# Designing a minibinder against NreC

A phenylalanine at the end of a loop that carries neighbouring aspartates marks this site on the oxygen regulatory protein NreC, from Myxococcales incertae sedis. Beside it runs a helix bearing leucines, a glutamate and an arginine.

Target sequence, possibly one domain of the protein: MPPTSQRIRVVLADDHQLVREALARLLDSEPDIEVVATCADGDEAFTAVVRERPDVVVLDVSMPRRTGLEVAELLTESDAVPAELRIVILTALRAPELARRAFEHGAQAIVLKDDAFADLTEAIRSAVIGQAFVSSALGGAVLEAEATGRVLLSARELEVLRLIGQGLTNRQIGVALSISAKTVDNHRTRMMRKLDAHAVADLVRHAIQIGLVEA

Starting binder, 91 residues: MSLREYFAEKFADRPGAEELAEEMLEILGEIEEEGELSDELAERIARLLRRAAEEGNYDIMYTIIYGGVQFGDEELAEATLDVAEEVLDEQ

Predicted structure:
């Protein structure tokens, strides 16, 4: 039985110090929300969740070393983390594939950073009671993607796309993922066909659109 | 898109904040023209943000902080966060 006066305990992870501090102040200004830790990357976020055992973790998608989605997947698969933990994904860009992926990996909510002042506290409150939340702009994009029958990129294709968006060459991507440069090129070609992309710049644009990298 | 354009889009039809939004847009335009955040402009922003806080309009503060980070005006974002911290600590 939850105490009637307990605040919702939140771990917040975002790699931009100024944004992280602003969001933490926004959340702490609410009488029913308490930020128990702030984190600059996904490894810190995982550690903080295990240590603090919060009700909710808010994860920025674009963090170094591990994306917010990779952290969400680790959290949902870890025996060290209570099943009751709720995951809220925070993203800078409208990304229907990212939103769909977030829910598939156990996130309860996805919020645009543009709208965080209006949406983030509601998303947290909804997540605690088991209700999904999607920023309205993302909800429309998800519905359009489903209506068009657009095929989602595979997990490996998303990894390759993120590294392309970071400016890595096929060779560098191959080293990072322990696969050949030819295999990377095959993934790139398949992504280009799936996305109707004609140049690497189109892939970079898509990576930005779905929140894998920042503009 | 610039921080000024981002701010304008966020506050285009925000009731109850028209004067604050117009004043902030003017300041952001002057920052663009000067190419820097002068002490005079920083002081004007601080006074504007304190007025916004007195009216309960913290959305302006967040918008400048987030937009500043996103559009390369981190000096402005940091200054705005400093004012926000001071105002919140006084309440």
């Amino acid at each position: 039985m939850p105490p009637t006066s307990q605040r919702i305990r939140v771990v917040l992870a975002d790699d931009h110090q100024l944004v992280r501090e602003a969001l933490a102040r926004l959340l702490d200004s609410e009488p029913d929300i308490e930020v128990v830790a702030t984190c600059a990357d996904g490894d810190e976020a995982f550690t903080a969740v295990v240590r603090e055992r919060p009700d909710v973790v808010v994860l920025d998608v674009s963090m170094p070393r591990r994306t917010g989605l990779e952290v969400a997947e680790l959290l949902t698969e870890s025996d060290a983390v209570p099943a009751e933990l709720r995951i809220v994904i925070l993203t800078a860009l409208r990304a229907p594939e990212l939103a769909r992926r977030a829910f598939e990996h156990g996130a309860q909510a996805i919020v645009l950073k543009d709208d965080a002042f209006a949406d983030l506290t509601e998303a947290i409150r909804s997540a605690v009671i088991g209700q999904a939340f999607v920023s309205s702009a993302l909800g429309g994009a998800v519905l359009e993607a489903e209506a068009t029958g657009r095929v989602l990129l595979s997990a490996r294709e998303l990894e390759v796309l993120r590294l392309i968006g970071q400016g890595l060459t096929n060779r560098q991507i191959g080293v990072a993922l322990s696969i050949s440069a030819k295999t990377v090129d095959n993934h790139r070609t398949r992504m280009m066909r799936k996305l109707d992309a004609h140049a690497v710049a189109d892939l970079v644009r898509h990576a930005i659109q779905i929140g894998l990298v920042e503009a | 898109m610039s921080l000024r354009e981002y701010f304008a889009e966020k506050f285009a039809d925000r009731p109850g904040a028209e004067e604050l939004a117009e004043e902030m847009l003017e300041i952001l335009g002057e920052i663009e023209e000067e190419g820097e955040l002068s002490d005079e402009l920083a002081e004007r922003i601080a006074r504007l943000l304190r007025r916004a806080a007195e009216e309960g309009n913290y959305d302006i503060m967040y918008t400048i902080i987030y937009g500043g980070v996103q559009f390369g005006d981190e000096e402005l974002a940091e200054a705005t966060l400093d004012v926000a911290e001071e105002v919140l600590d006084e309440q």

All structures and mutation effects here came from computation, not from experiment. Each design was made from, and compared with, the best one up to that point, called the working design. Mutations always refer to the binder.

## Design 1: Y58F/L81Q

Tyr58, on binder helix 4, rested against target Phe117, and Leu81, on helix 5, against target Glu21. Predicted affinity for Y58F/L81Q fell far below that of the starting binder. The variant could not be placed reliably on the target. Losing the tyrosine hydroxyl or making position 81 polar could each have been responsible.

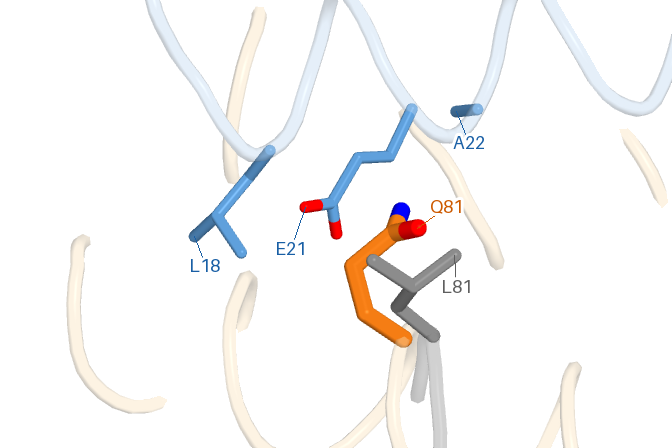
L81Q is overlaid on the earlier pose near target Leu18, Glu21 and Ala22, with the old side chain gray, the new one orange and target residues blue. These views use one predicted model apiece and draw its polar contacts as dashes; the text goes by what most predictions agree on, which may be fewer bonds.

## Design 2: P15D/E85N

Pro15, in a binder loop, had no lasting target contact. Glu85, on helix 5, met target Arg25 with a salt bridge and a backbone hydrogen bond. The change seemed to help predicted binding, and this became the working design.

Asp15 also stayed clear of the target. Asn85 kept the backbone bond and replaced the salt bridge with a hydrogen bond. A neutral group may have sufficed because binder Asp89 already offered Arg25 a negative charge.

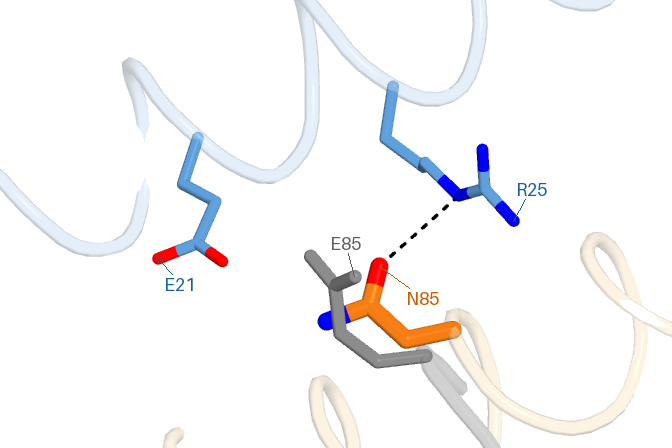
E85N is shown with target Glu21 and Arg25.

## Design 3: Y62E/N85E

Tyr62, on helix 4, lay against target Leu23, Ala116 and Phe117 and hydrogen-bonded to the backbone of Lys113. Binder Asn85 bonded to target Arg25. Modelled binding strength was far lower than for the working design, and no dependable pose emerged. Since the starting binder had tolerated Glu85, the likelier cause was Glu62, which would put a charge among nonpolar side chains.

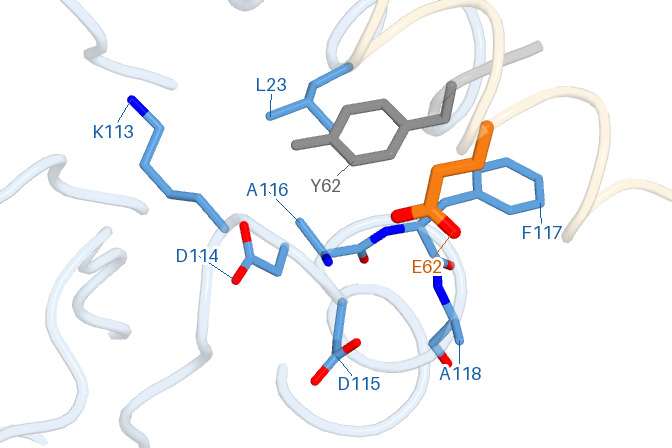
Y62E is overlaid on the earlier pose near target Leu23 and Lys113 through Ala118.

## Design 4: Y62E/A77V

Tyr62 again sat by target Leu23 and Phe117, while Ala77, on helix 5, only grazed target Leu18. The predicted call was far worse, with no reliable placement. A second large loss with Y62E strengthened the case against glutamate there and left the effect of Val77 unknown.

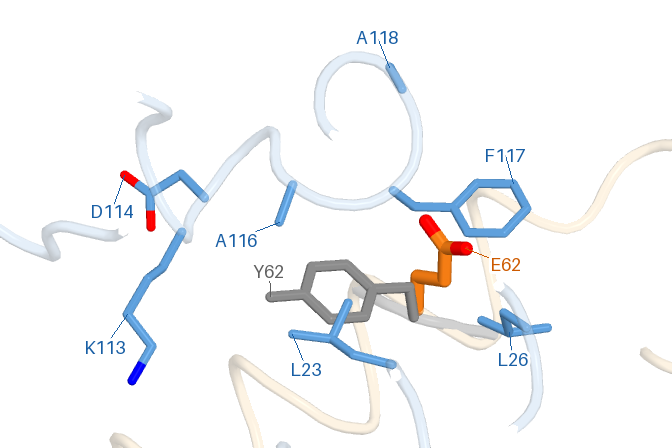
Y62E is overlaid on the earlier pose among target residues including Leu23, Leu26, Lys113 and Phe117.

## Design 5: I65A/L81V

Ile65, on helix 4, touched target Ala22, and binder Leu81 reached target Leu18, Glu21 and Ala22. Computed affinity dropped sharply, and the binding position became uncertain. Both mutations shortened nonpolar side chains facing the same target helix, which probably left a gap.

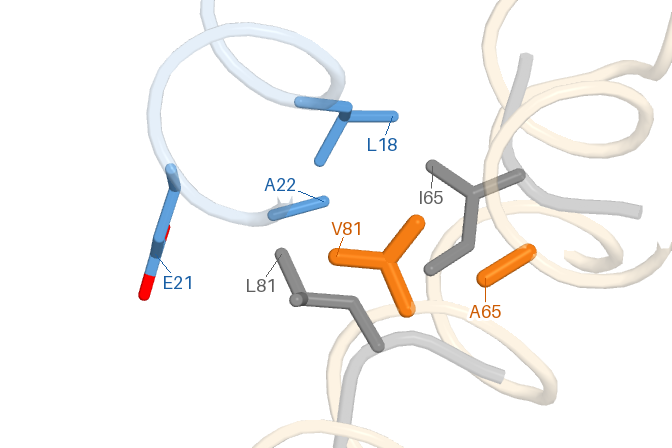
L81V and I65A are overlaid on the earlier pose beside target Leu18, Glu21 and Ala22.

## Design 6: K10I/I65A

Lys10, on helix 1, formed a salt bridge with target Asp115 and a hydrogen bond to the backbone of Asp114. Binder Ile65 covered target Ala22. In the prediction, the change hurt badly, and no trustworthy complex formed. Isoleucine could supply neither of the lysine's polar interactions, but I65A might also have accounted for the loss.

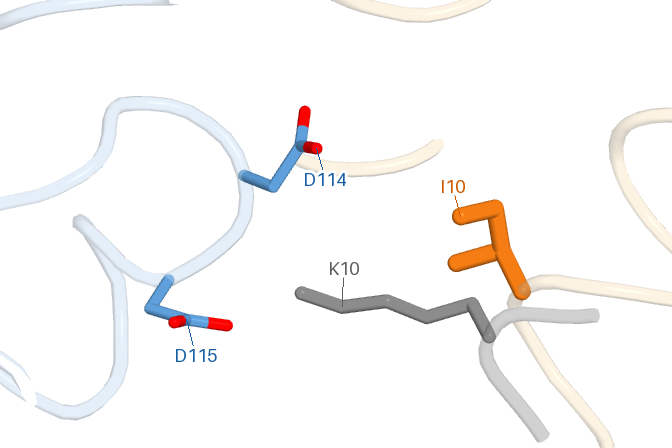
K10I is shown with target Asp114 and Asp115.

## Design 7: D13E/E78S

Asp13, on helix 1, made no consistent target contact, and Glu78, on helix 5, leaned on target Leu18. Binding was predicted to be stronger, so both mutations entered the working design.

Glu13 made no consistent contact either, and Ser78 still touched Leu18. A small neutral residue may have suited the leucine better than a carboxylate, though the contacts did not show which mutation mattered.

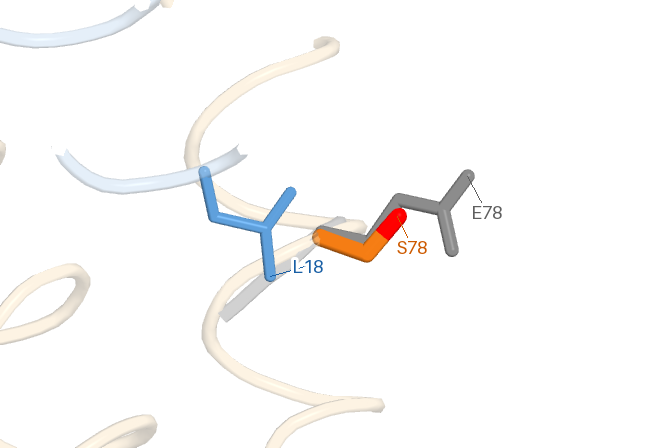
E78S is shown with target Leu18.

## Design 8: K10E/D89N

Both old residues formed salt bridges, Lys10 with target Asp115 and Asp89, on helix 5, with target Arg25. The computed verdict was worse.

Glu10 brought a negative charge close to Asp115, and Asn89 held Arg25 by only a hydrogen bond. Binder Tyr62 also lost touch with target Leu26. Repulsion and the missing charge pairs plausibly explained the decline.

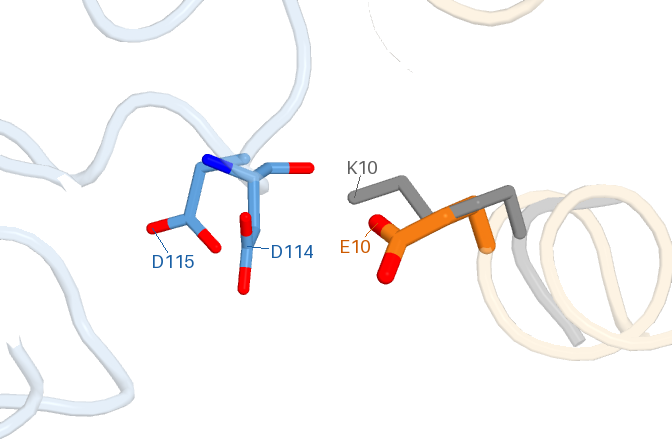
K10E is shown with target Asp114 and Asp115.

## Design 9: Y62F/N85L

Tyr62 contacted target Leu23, Leu26, Ala116 and Phe117 and bonded to the Lys113 backbone. Binder Asn85 hydrogen-bonded to target Arg25. Predicted affinity decreased relative to the working design.

Phe62 kept most of the nonpolar contacts and added target Val19 and Ala22, but lost Phe117 and the backbone bond. Leu85 lay against Arg25 without bonding to it. Either missing hydrogen bond could have been costly.

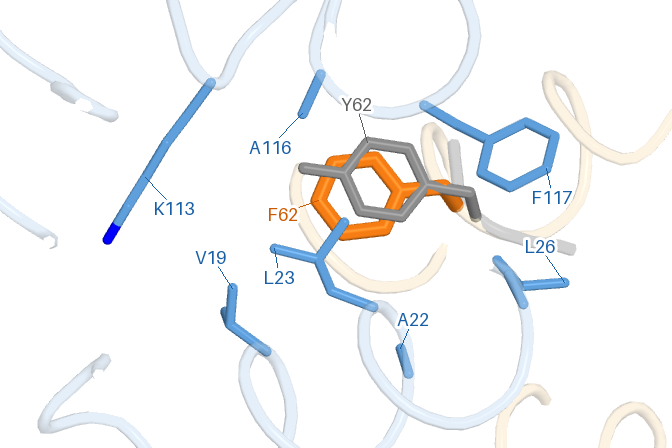
Y62F is shown among target residues including Val19, Leu23, Leu26, Lys113 and Phe117.

## Design 10: D73M/V87I

Neither Asp73, in a binder loop, nor Val87, on helix 5, had a persistent target contact. The change appeared to improve modelled binding and was carried forward.

The new residues also stayed off the target. Binder Tyr58 lost contact with target Leu26 and Phe117, binder Tyr62 lost Leu26, and binder Glu13 came near the like charge of target Asp115. These contacts did not explain the gain.

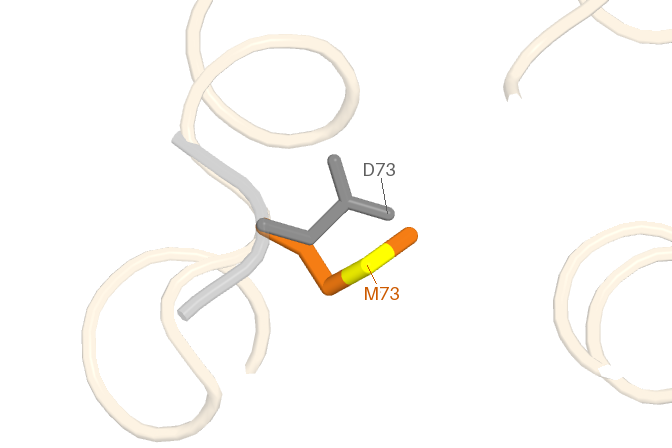
D73M is shown with no target residue close enough to draw.

## Design 11: R14I/L81R

Arg14, in a binder loop, brushed target Asp115 and Ala116, while binder Leu81 sat against target Glu21 and Ala22. Expected binding strength was far lower than for the working design.

Ile14 made no lasting contact. Arg81 touched target Leu18 and formed a salt bridge with Glu21, but left Ala22. Binder Tyr6 gained a hydrogen bond to target Asp114, and binder Ile65 reached Leu18. These gains apparently could not offset losing the leucine's fit, the positive charge near the acidic loop, or both.

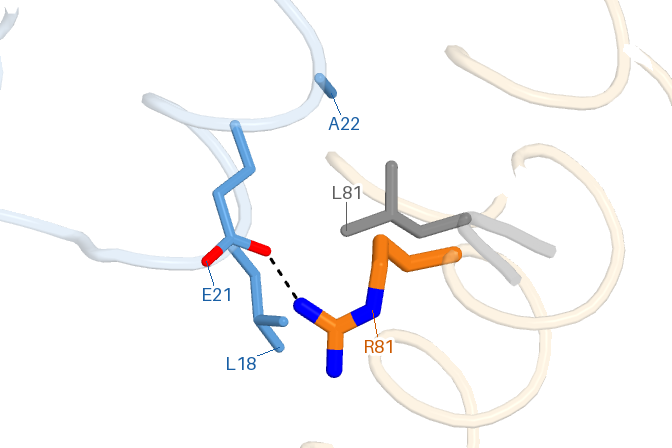
L81R is shown with target Leu18, Glu21 and Ala22.

## Design 12: K10Y/M61W

Lys10 now paired with both target Asp114 and Asp115, and Met61, on helix 4, skimmed target Leu26. The prediction came out worse.

Tyr10 hardly reached the aspartates, while Trp61 settled against target Ala22 and Leu26. Binder Tyr6 bonded to Asp114, binder Tyr58 regained target Phe117, and binder Glu13 no longer crowded Asp115. The lost salt bridges probably outweighed all this.

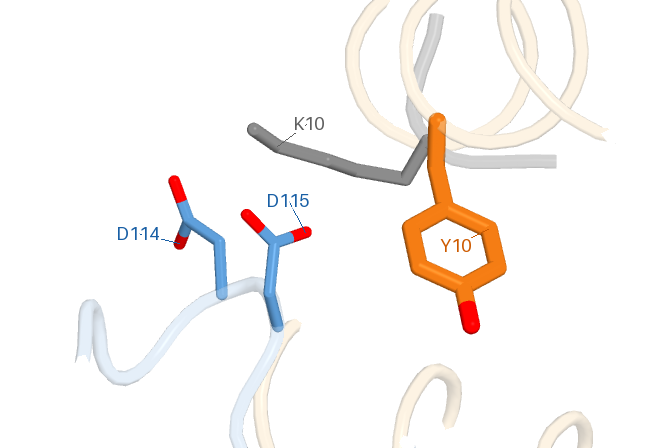
K10Y is shown with target Asp114 and Asp115, the old binder overlaid on the new pose.

## Design 13: Y6R/N85S

Tyr6, on helix 1, had only marginal contact with target Asp114, as did binder Asn85 with target Glu21 and Arg25. Computed affinity increased, and this variant became the working design.

Arg6 made no stable contact, and Ser85 bonded to Arg25 through its own backbone. Binder Gln70 gained a hydrogen bond to Asp114, and binder Glu74 met target Leu18. Target Asp115 lost both its salt bridge with binder Lys10 and its unfavorable proximity to binder Glu13. The benefit may have come from this wider resettling.

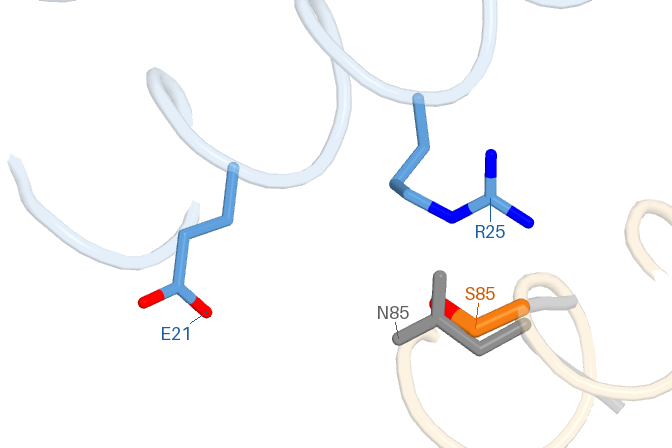
N85S is shown with target Glu21 and Arg25.

## Design 14: Y62L/V69M

Tyr62 touched target Leu23, Leu26 and Phe117 and bonded to the Lys113 backbone. Val69, further along helix 4, nestled against target His16, Leu18 and Val19. The change was predicted to hurt severely, leaving no credible pose. Leucine lacked the ring and hydroxyl, and methionine may have been too long for the valine's niche.

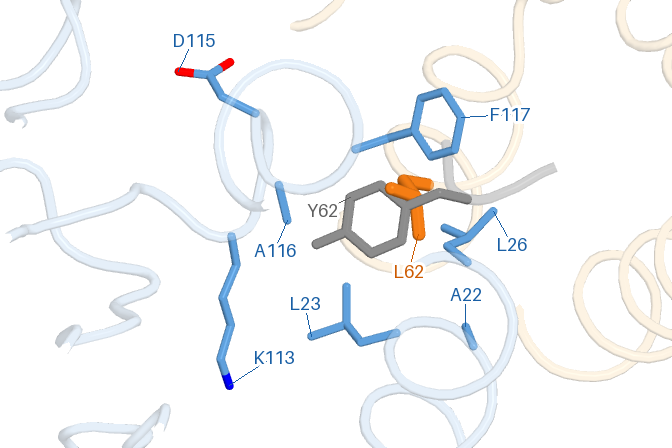
Y62L is shown among target residues including Leu23, Leu26, Lys113 and Phe117.

## Design 15: E13Q/L81K

Binder Glu13 lightly touched target Arg94 and Asp114, and binder Leu81 contacted target Glu21 and Ala22. Modelled binding was much weaker than for the working design.

Gln13 behaved like the glutamate. Lys81 reached target Leu18, as did binder Ile65, and formed a salt bridge with Glu21, but gave up Ala22. Binder Arg14, Gln70 and Glu74 lost their contacts with target Ala116, Asp114 and Leu18, respectively. As with Arg81, a charge pair seemed a poor substitute for the leucine's fit.

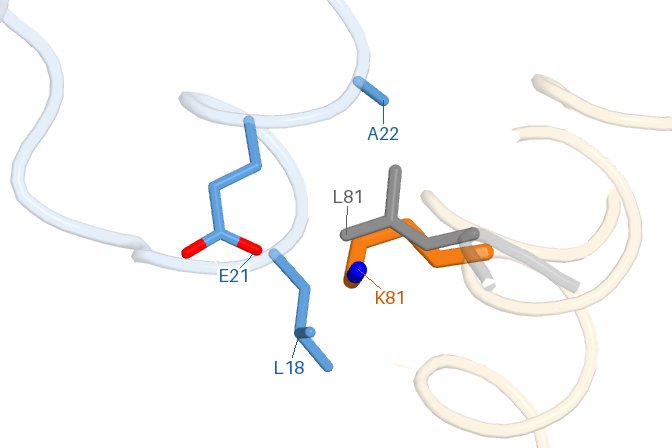
L81K is shown with target Leu18, Glu21 and Ala22.

## Design 16: E13N/Y62S

Binder Glu13 grazed target Arg94 and Asp114, while binder Tyr62 spanned target Leu23, Leu26, Phe117 and the Lys113 backbone. The predicted call was far worse.

The pose shifted, and Asn13 had no regular contact. Ser62 bonded to the Lys113 and Asp114 backbones and touched Phe117, but lost both leucines. Binder Arg6 paired with Asp114, binder Lys10 moved its salt bridge to target Asp115, and binder Arg14 let go of the target loop. A hydroxyl without the ring's bulk was apparently not enough.

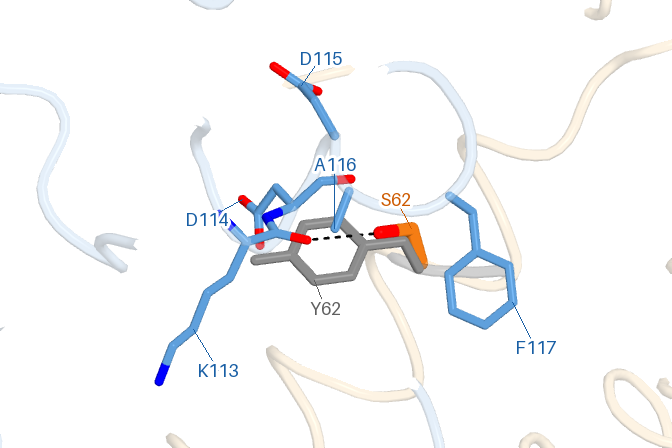
Y62S is shown with target Lys113 through Phe117, the old binder overlaid on the new pose.

## The best design

Design 13 was the best overall, with a confidently modelled interface and predicted binding far better than at the start. It carried Y6R/D13E/P15D/D73M/E78S/E85S/V87I.

Final sequence: MSLRERFAEKFAERDGAEELAEEMLEILGEIEEEGELSDELAERIARLLRRAAEEGNYDIMYTIIYGGVQFGMEELASATLDVASEILDEQ

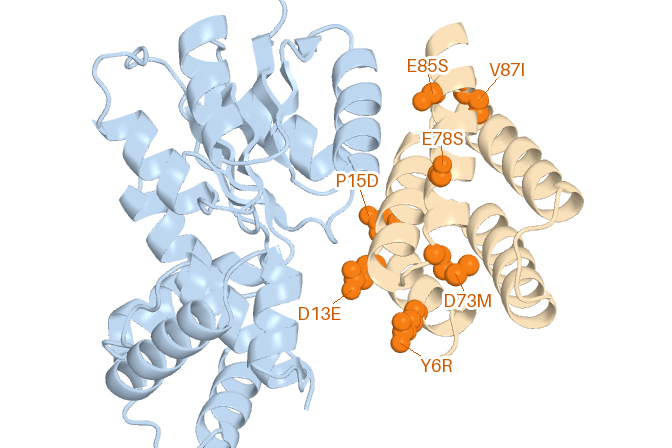
The whole final complex is shown with the target pale blue, the binder pale orange and side chains that differ from the start as orange spheres.

## What the target wants

Mutations always came in pairs, so preferences at single positions are inferences. The predictions favored a largely nonpolar center: binder Tyr62 against target Leu23, Leu26 and Phe117, with its hydrogen bond to the Lys113 backbone, and binder Ile65, Val69 and Leu81 along the target helix around Leu18 and Ala22. Binder Tyr66, never mutated, covered target Val19, Lys113 and Asp114.

At the edges they favored complementary charge, with binder Lys10 and Arg14 by the target's Asp114 loop and binder Asp89 at target Arg25. Small neutral serines suited binder positions 78 and 85.

The predictions argued against replacing Tyr62, especially with a nonaromatic residue, shrinking Ile65, or removing the positive charge at position 10. They also disfavored smaller, polar or charged replacements for Leu81, even those that formed a salt bridge with target Glu21.